# Designing a minibinder against MsrB

The target is peptide methionine sulfoxide reductase MsrB, an enzyme that repairs oxidized methionine. The starting design is a helical minibinder of 84 residues. All structures and binding effects described here are computed, not measured.

Target: MTKNTKTDNDWKNLLDAESYRVTRQSGTERPFTGKYWNFSKEGVYKCICCGESLFESETKFDAGCGWPSFFIPFNESCINEFEDNSLGMRRVEVKCSNCDAHLGHVFNDGPQPTGLRYCINSASLDFEDNQ

Starting design: REREREREAERYMKYLKDNSGEPKEFILDFMNDNFDGDEEYEITDEFLDKLFARFKKKVKELGASDPKVIEKLYKKFVAMKITA

The predicted pose of the binder on its target:
Amino acid sequence: MTKNTKTDNDWKNLLDAESYRVTRQSGTERPFTGKYWNFSKEGVYKCICCGESLFESETKFDAGCGWPSFFIPFNESCINEFEDNSLGMRRVEVKCSNCDAHLGHVFNDGPQPTGLRYCINSASLDFEDNQ
Amino acid sequence: REREREREAERYMKYLKDNSGEPKEFILDFMNDNFDGDEEYEITDEFLDKLFARFKKKVKELGASDPKVIEKLYKKFVAMKITA
């Protein structure tokens, strides 16, 4: 219920530079360089900023692109969606609902059952192994 | 006319998948040619111009000629795979 109250400077001091750039400045990580684009362990992907559970490993799939992809979020309330017209493209930005961290975008070219592809920066995520 | 362009774009999309491989290979080749390992990844207008030019050259080699079809193909094939 309580929304995160950390300042931008707090985040800058808490996060490594790439995670700060991606989550707080809406940057994008270089494709095929992050921790999770080719990662297959079972567990839960959490917001690197606030620890909110965002995606389960069971929903991860290989989209053939340079970022981890999921077909559904952890629950109905963990992600907020926003129209993004930057870069000459119309996209739907996804953010952590708890701390407003930029995560990536969602596309309609994903697999069943949802048809959705949540394309997420590894720099926005932390992983909690089931074991 | 818009419907004809859509049908042409879909025909070329299938052709591209059959003959050029997945978007991953195109993107990796582009990244390797335009970035060394030290550079911060930033999507500039120059980056986008180079990307579109390379894509346009590729699809013209495969027979696409209508600029609006090429732009539709670009958006479907490349632009959606260049950012998270």

Binder helix 2 sets K24 and L28 against target F32, and M31 against target P31. In the following binder loop, F35 and D36 meet target R30, E40 forms a salt bridge with target R21, Y41 lies along the target's T28–P31 loop, and I43 touches target L87. At the binder's tail, T83 hydrogen-bonds to target R91, while A84 sits against target W67, C119 and N121 and makes backbone hydrogen bonds to target T28 and H105.

## 1. I27V, M31Y, M80Q, K81Y

With I27V and M31Y in helix 2 and M80Q and K81Y in helix 4, the variant ranks worse than the start. Binder M31 rested on target P31, while the other three only grazed the target. The variant cannot be placed reliably, so the cause stays open.

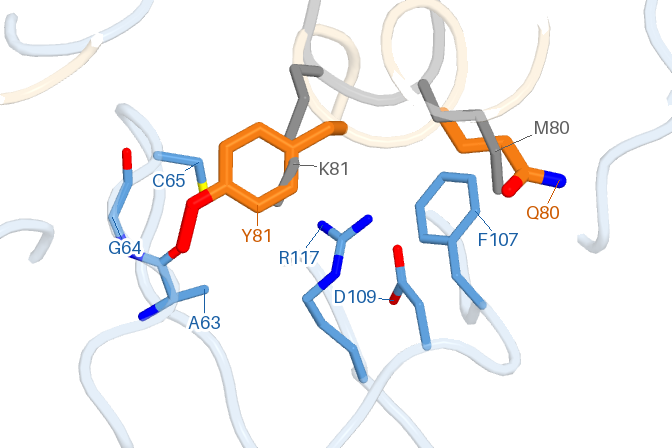
K81Y and M80Q near target A63, C65 and R117, with old side chains gray, new ones orange and target residues blue. Each close-up shows one of several predicted models, with close polar atoms joined by dashes; some don't hold up in repeat predictions, and the text doesn't count them.

## 2. F35L

The loop mutation F35L is predicted to strengthen binding and becomes the running best. Both side chains lean on target R30. Leucine may fit the arginine's aliphatic stem better than a rigid ring, though the contacts do not show why.

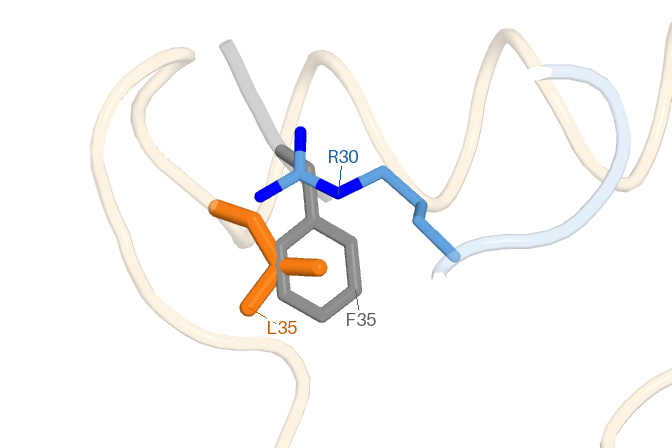
F35L beside target R30.

## 3. A79Y, M80D

Computed binding goes down sharply with A79Y and M80D in helix 4. Binder A79 touched target F107, and M80 skimmed a patch including target D109 and R117. Crowding by tyrosine or repulsion between aspartates is conceivable, but no dependable binding geometry emerges to check either.

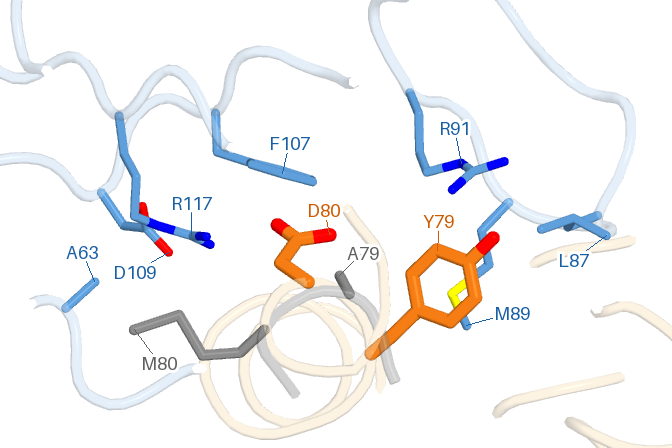
A79Y and M80D near target F107, D109 and R117.

## 4. K24Q, L28F

K24Q and L28F, both in helix 2, rank worse. Glutamine keeps lysine's contact with target F32 and adds target G64, while phenylalanine, like leucine, only brushes F32. Binder I27 loses F32, suggesting that the helix sits less well.

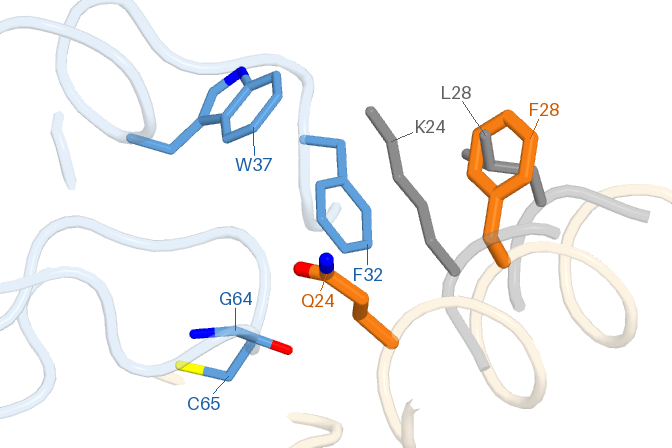
K24Q and L28F near target F32, W37 and G64.

## 5. L35G

L35G is computed to be strongly unfavorable. Without a side chain, this loop position loses its hold on target R30. Glycine may also loosen the surrounding binder loop.

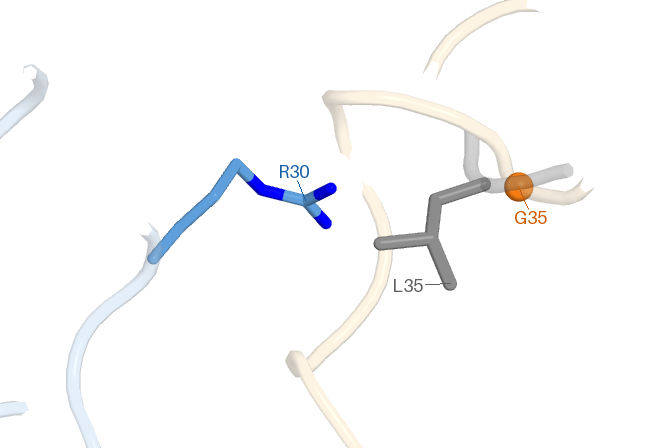
L35G beside target R30.

## 6. L35F, D36E, E71D, K81R

Combining L35F and D36E in the loop with E71D and K81R in helix 4 lowers computed binding. Position 35 reverts to the less favored ring, E36 lacks D36's backbone hydrogen bond to target R30, and position 71 stays off the interface. Binder R81 trades lysine's hydrogen bond to the target G64 backbone for contact with C65, bringing positive charge near target R117. Several of these changes could contribute.

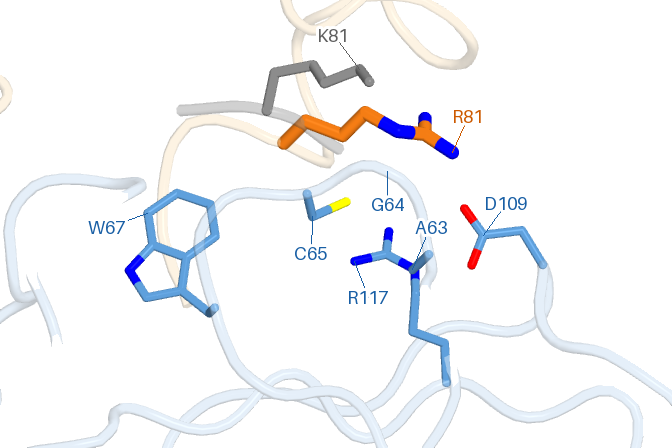
K81R near target G64, C65 and R117.

## 7. K81F, A84P

K81F in helix 4 and A84P at the C-terminus rank better, and both join the running best. Phenylalanine gives up the hydrogen bond to target G64 and settles against C65. Proline keeps alanine's contact with target W67 and backbone hydrogen bond to H105, and also nestles against T28, C119 and N121. Added nonpolar contact and a stiffer tail may both help.

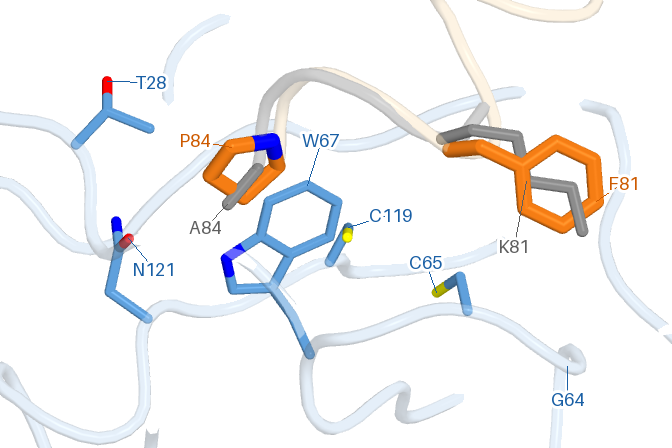
A84P and K81F among target T28, C65, W67, C119 and N121.

## 8. Y41V

The loop mutation Y41V is predicted to weaken binding greatly. Tyrosine spans target T28, E29, R30 and P31, whereas valine reaches only T28 and R30. A broad ring seems needed to cover this stretch.

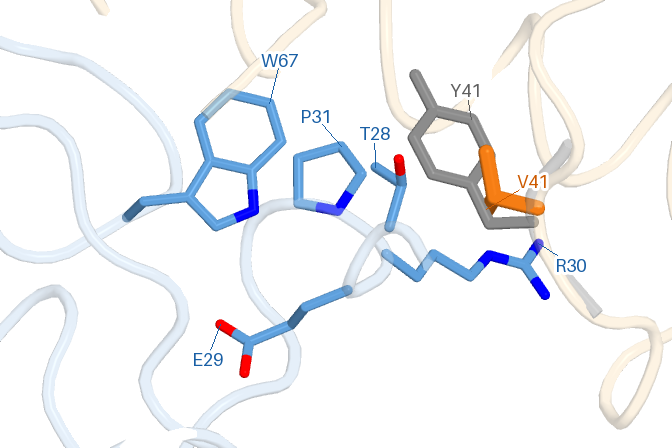
Y41V against target T28, E29, R30 and P31.

## 9. D36E, M80W, F81R, I82M

D36E in the loop, with M80W, F81R and I82M in helix 4, ranks far worse. Binder E36 retains the backbone bond to target R30, and M82, like isoleucine, hardly reaches target W67. Binder W80 leaves target R117 to hydrogen-bond with the A63 backbone, and R81 adds a bond to the target G64 backbone. Meanwhile binder I27 and L28 lose target F32, so the new bonds may come at the cost of helix 2's seating.

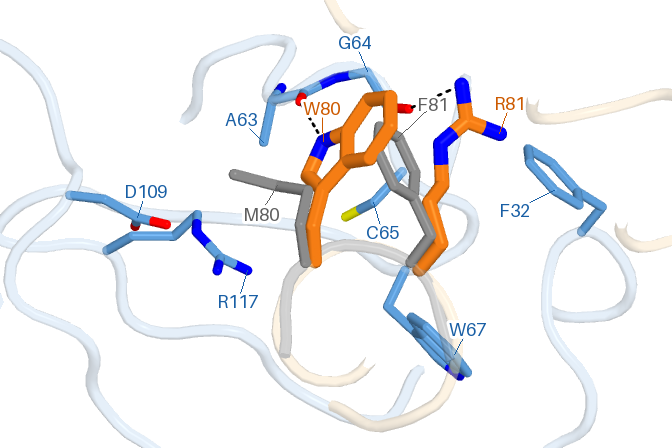
F81R and M80W near target A63, G64, C65 and R117.

## 10. E39D

E39D in the loop leaves computed binding essentially unchanged and is not kept. Either residue hydrogen-bonds to target R30 through backbone, which probably makes side-chain length unimportant.

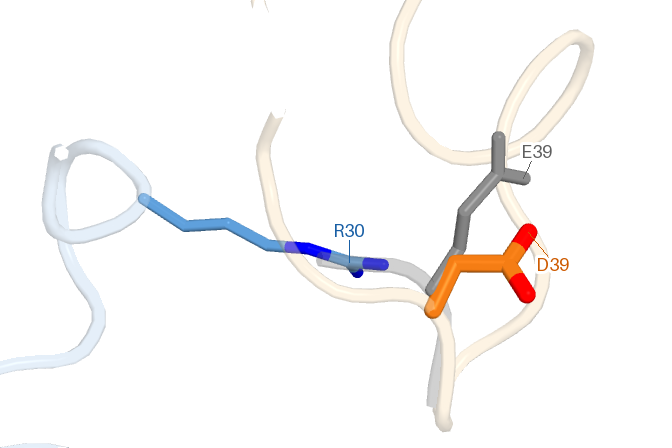
E39D beside target R30.

## 11. N32D, E40P, A79Q, M80H

Computed binding goes up with N32D in helix 2, E40P in the loop, and A79Q and M80H in helix 4, and all four are carried forward. Position 32 remains off the interface, and proline keeps glutamate's contact with target R21. Binder Q79 rests on target M89 and F107, which alanine only skimmed. H80 keeps methionine's contact with target R117 and adds hydrogen bonds to it and to the A63 backbone, a role suited to a ring that can both donate and accept.

Elsewhere, binder K17 gains a salt bridge with target D109, and binder K24 reaches target W37. No single mutation can be credited.

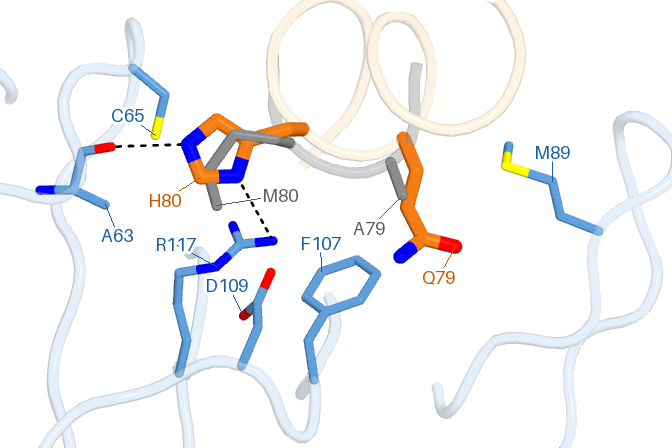
M80H and A79Q near target A63, M89, F107 and R117.

## 12. I43R, F81L

Together, I43R in the loop and F81L in helix 4 are computed to be highly unfavorable. Arginine keeps isoleucine's contact with target L87 and hydrogen-bonds to T28, but approaches the positive target R91. Leucine still touches target C65. Repulsion may contribute, as may the loss of the binder K17 salt bridge and H80's hydrogen bond to target R117.

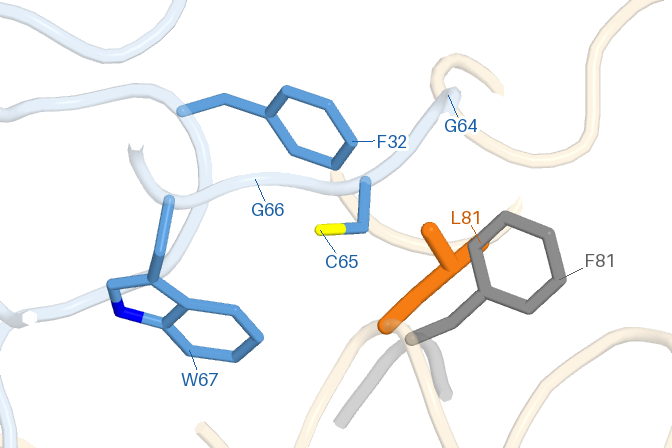
F81L near target G64, C65 and W67.

## 13. L28F

On its own, L28F in helix 2 ranks worse. The ring meets target F32 as leucine did, but binder I27 loses F32, as it did in variant 4, and binder H80 lies less closely against target R117. The extra bulk may nudge the helix out of place.

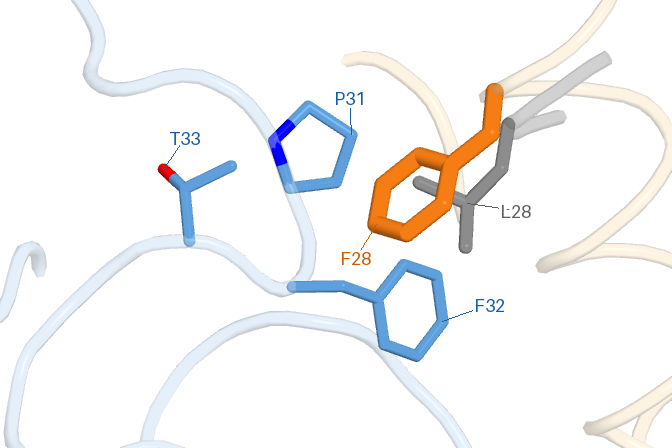
L28F beside target P31 and F32.

## 14. L35R, Y41F, T83E, P84V

L35R and Y41F in the loop, plus T83E and P84V in the tail, send computed binding steeply down. Binder R35 replaces nonpolar contact with a like charge beside target R30, and binder D36 loses its backbone bond there. F41 still covers tyrosine's footprint. E83 lacks threonine's hydrogen bond to target R91, and V84 occupies proline's site without its backbone bond to R91. Repulsion and lost bonds are plausible causes, but cannot be separated.

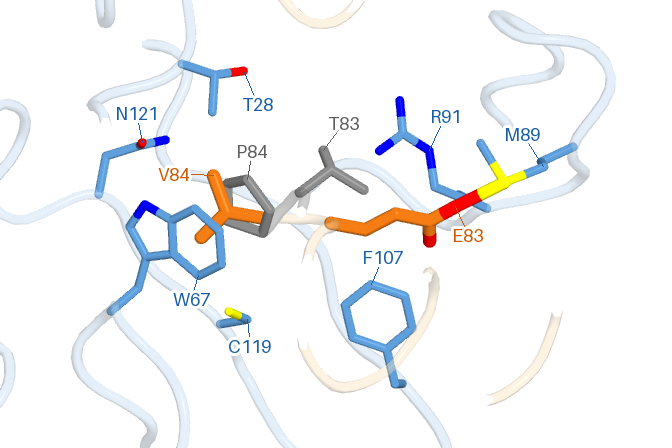
P84V and T83E near target W67, R91, F107 and C119.

## 15. I43P, K56R

I43P in the loop and K56R in helix 3 are predicted to weaken binding. Proline retains only a glancing contact with target L87, which isoleucine met fully. Position 56 makes no lasting target contact with either side chain.

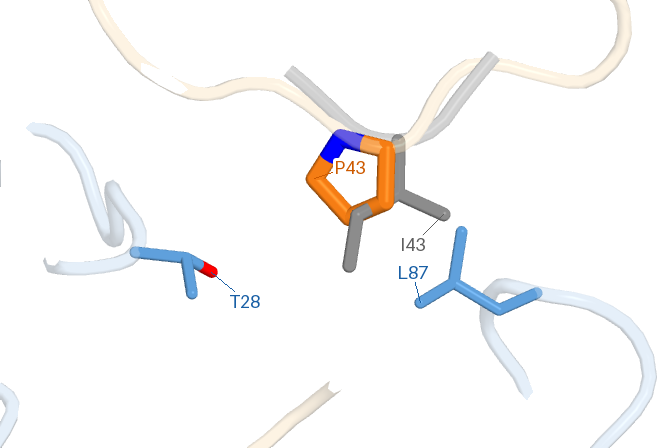
I43P near target T28 and L87.

## 16. K24R, T83I

The variant carrying K24R in helix 2 and T83I in the tail ranks far worse. Arginine preserves lysine's contacts with target F32 and W37. Isoleucine keeps target L87 and adds M89, but has no hydroxyl and loses the hydrogen bond to R91. Binder I27 and L28 also slip off target F32, and the binder K17 salt bridge disappears, so either mutation could be responsible.

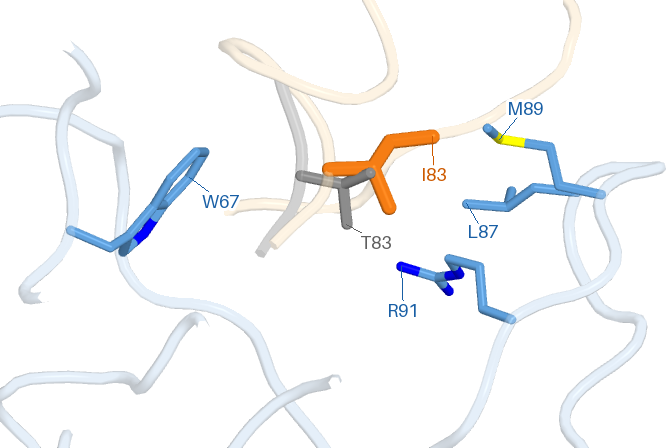
T83I near target L87, M89 and R91.

## 17. K56R

K56R alone, in helix 3, makes no appreciable difference to the ranking and is not kept. Neither side chain engages the target. This points to I43P as the likely cause of the decline in variant 15.

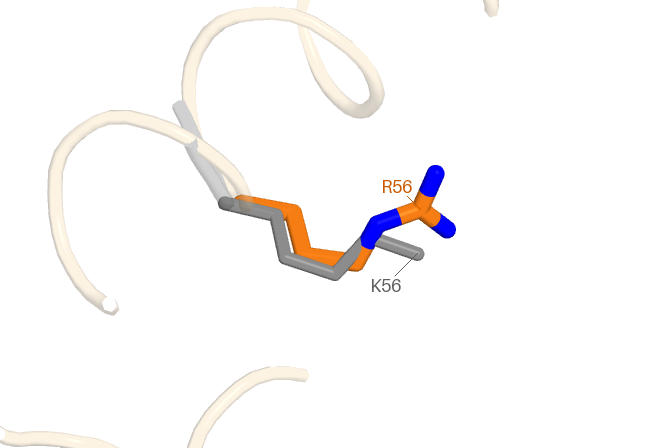
K56R, with no target residue close enough to be drawn.

## The final design

Variant 11 is the overall best, carrying N32D, F35L, E40P, A79Q, M80H, K81F and A84P. It ranks far better than the start, and its interface is predicted with confidence.

Final design: REREREREAERYMKYLKDNSGEPKEFILDFMDDNLDGDEPYEITDEFLDKLFARFKKKVKELGASDPKVIEKLYKKFVQHFITP

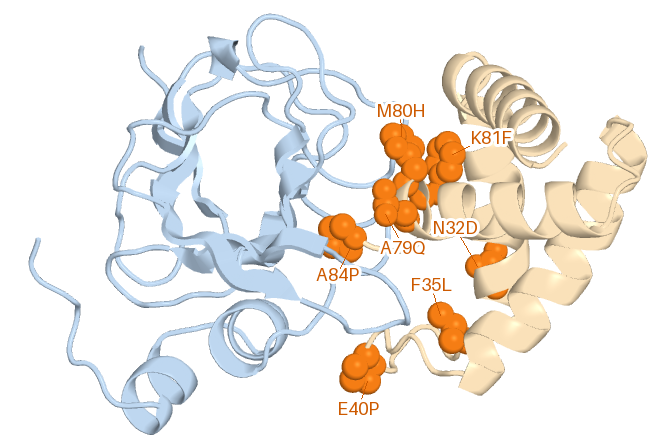
The final complex, with the target pale blue, the binder pale orange and side chains that differ from the start as orange spheres.

## What this target wants

Along the target's T28–F32 loop, the predictions favor a broad aromatic ring at binder position 41, leucine at 35 against target R30, and leucine rather than phenylalanine at 28 against target F32. Isoleucine at binder position 43 appears to suit target L87. These preferences have the most direct support.

At the binder's C-terminal end, they favor Q79 against target M89 and F107, H80 bridging target A63 and R117, F81 against target C65, and P84 beside target W67 and C119, although these were gained only in combinations. A small hydrogen-bonding side chain at 83 seems to suit target R91.

The predictions disfavor shrinking binder positions 35 and 41. Variants that put arginine near target R30, R91 or R117, or pull helix 2 off target F32, also rank worse, even when they gain contacts elsewhere. Conservative swaps at binder positions 39 and 56 are computed to matter little.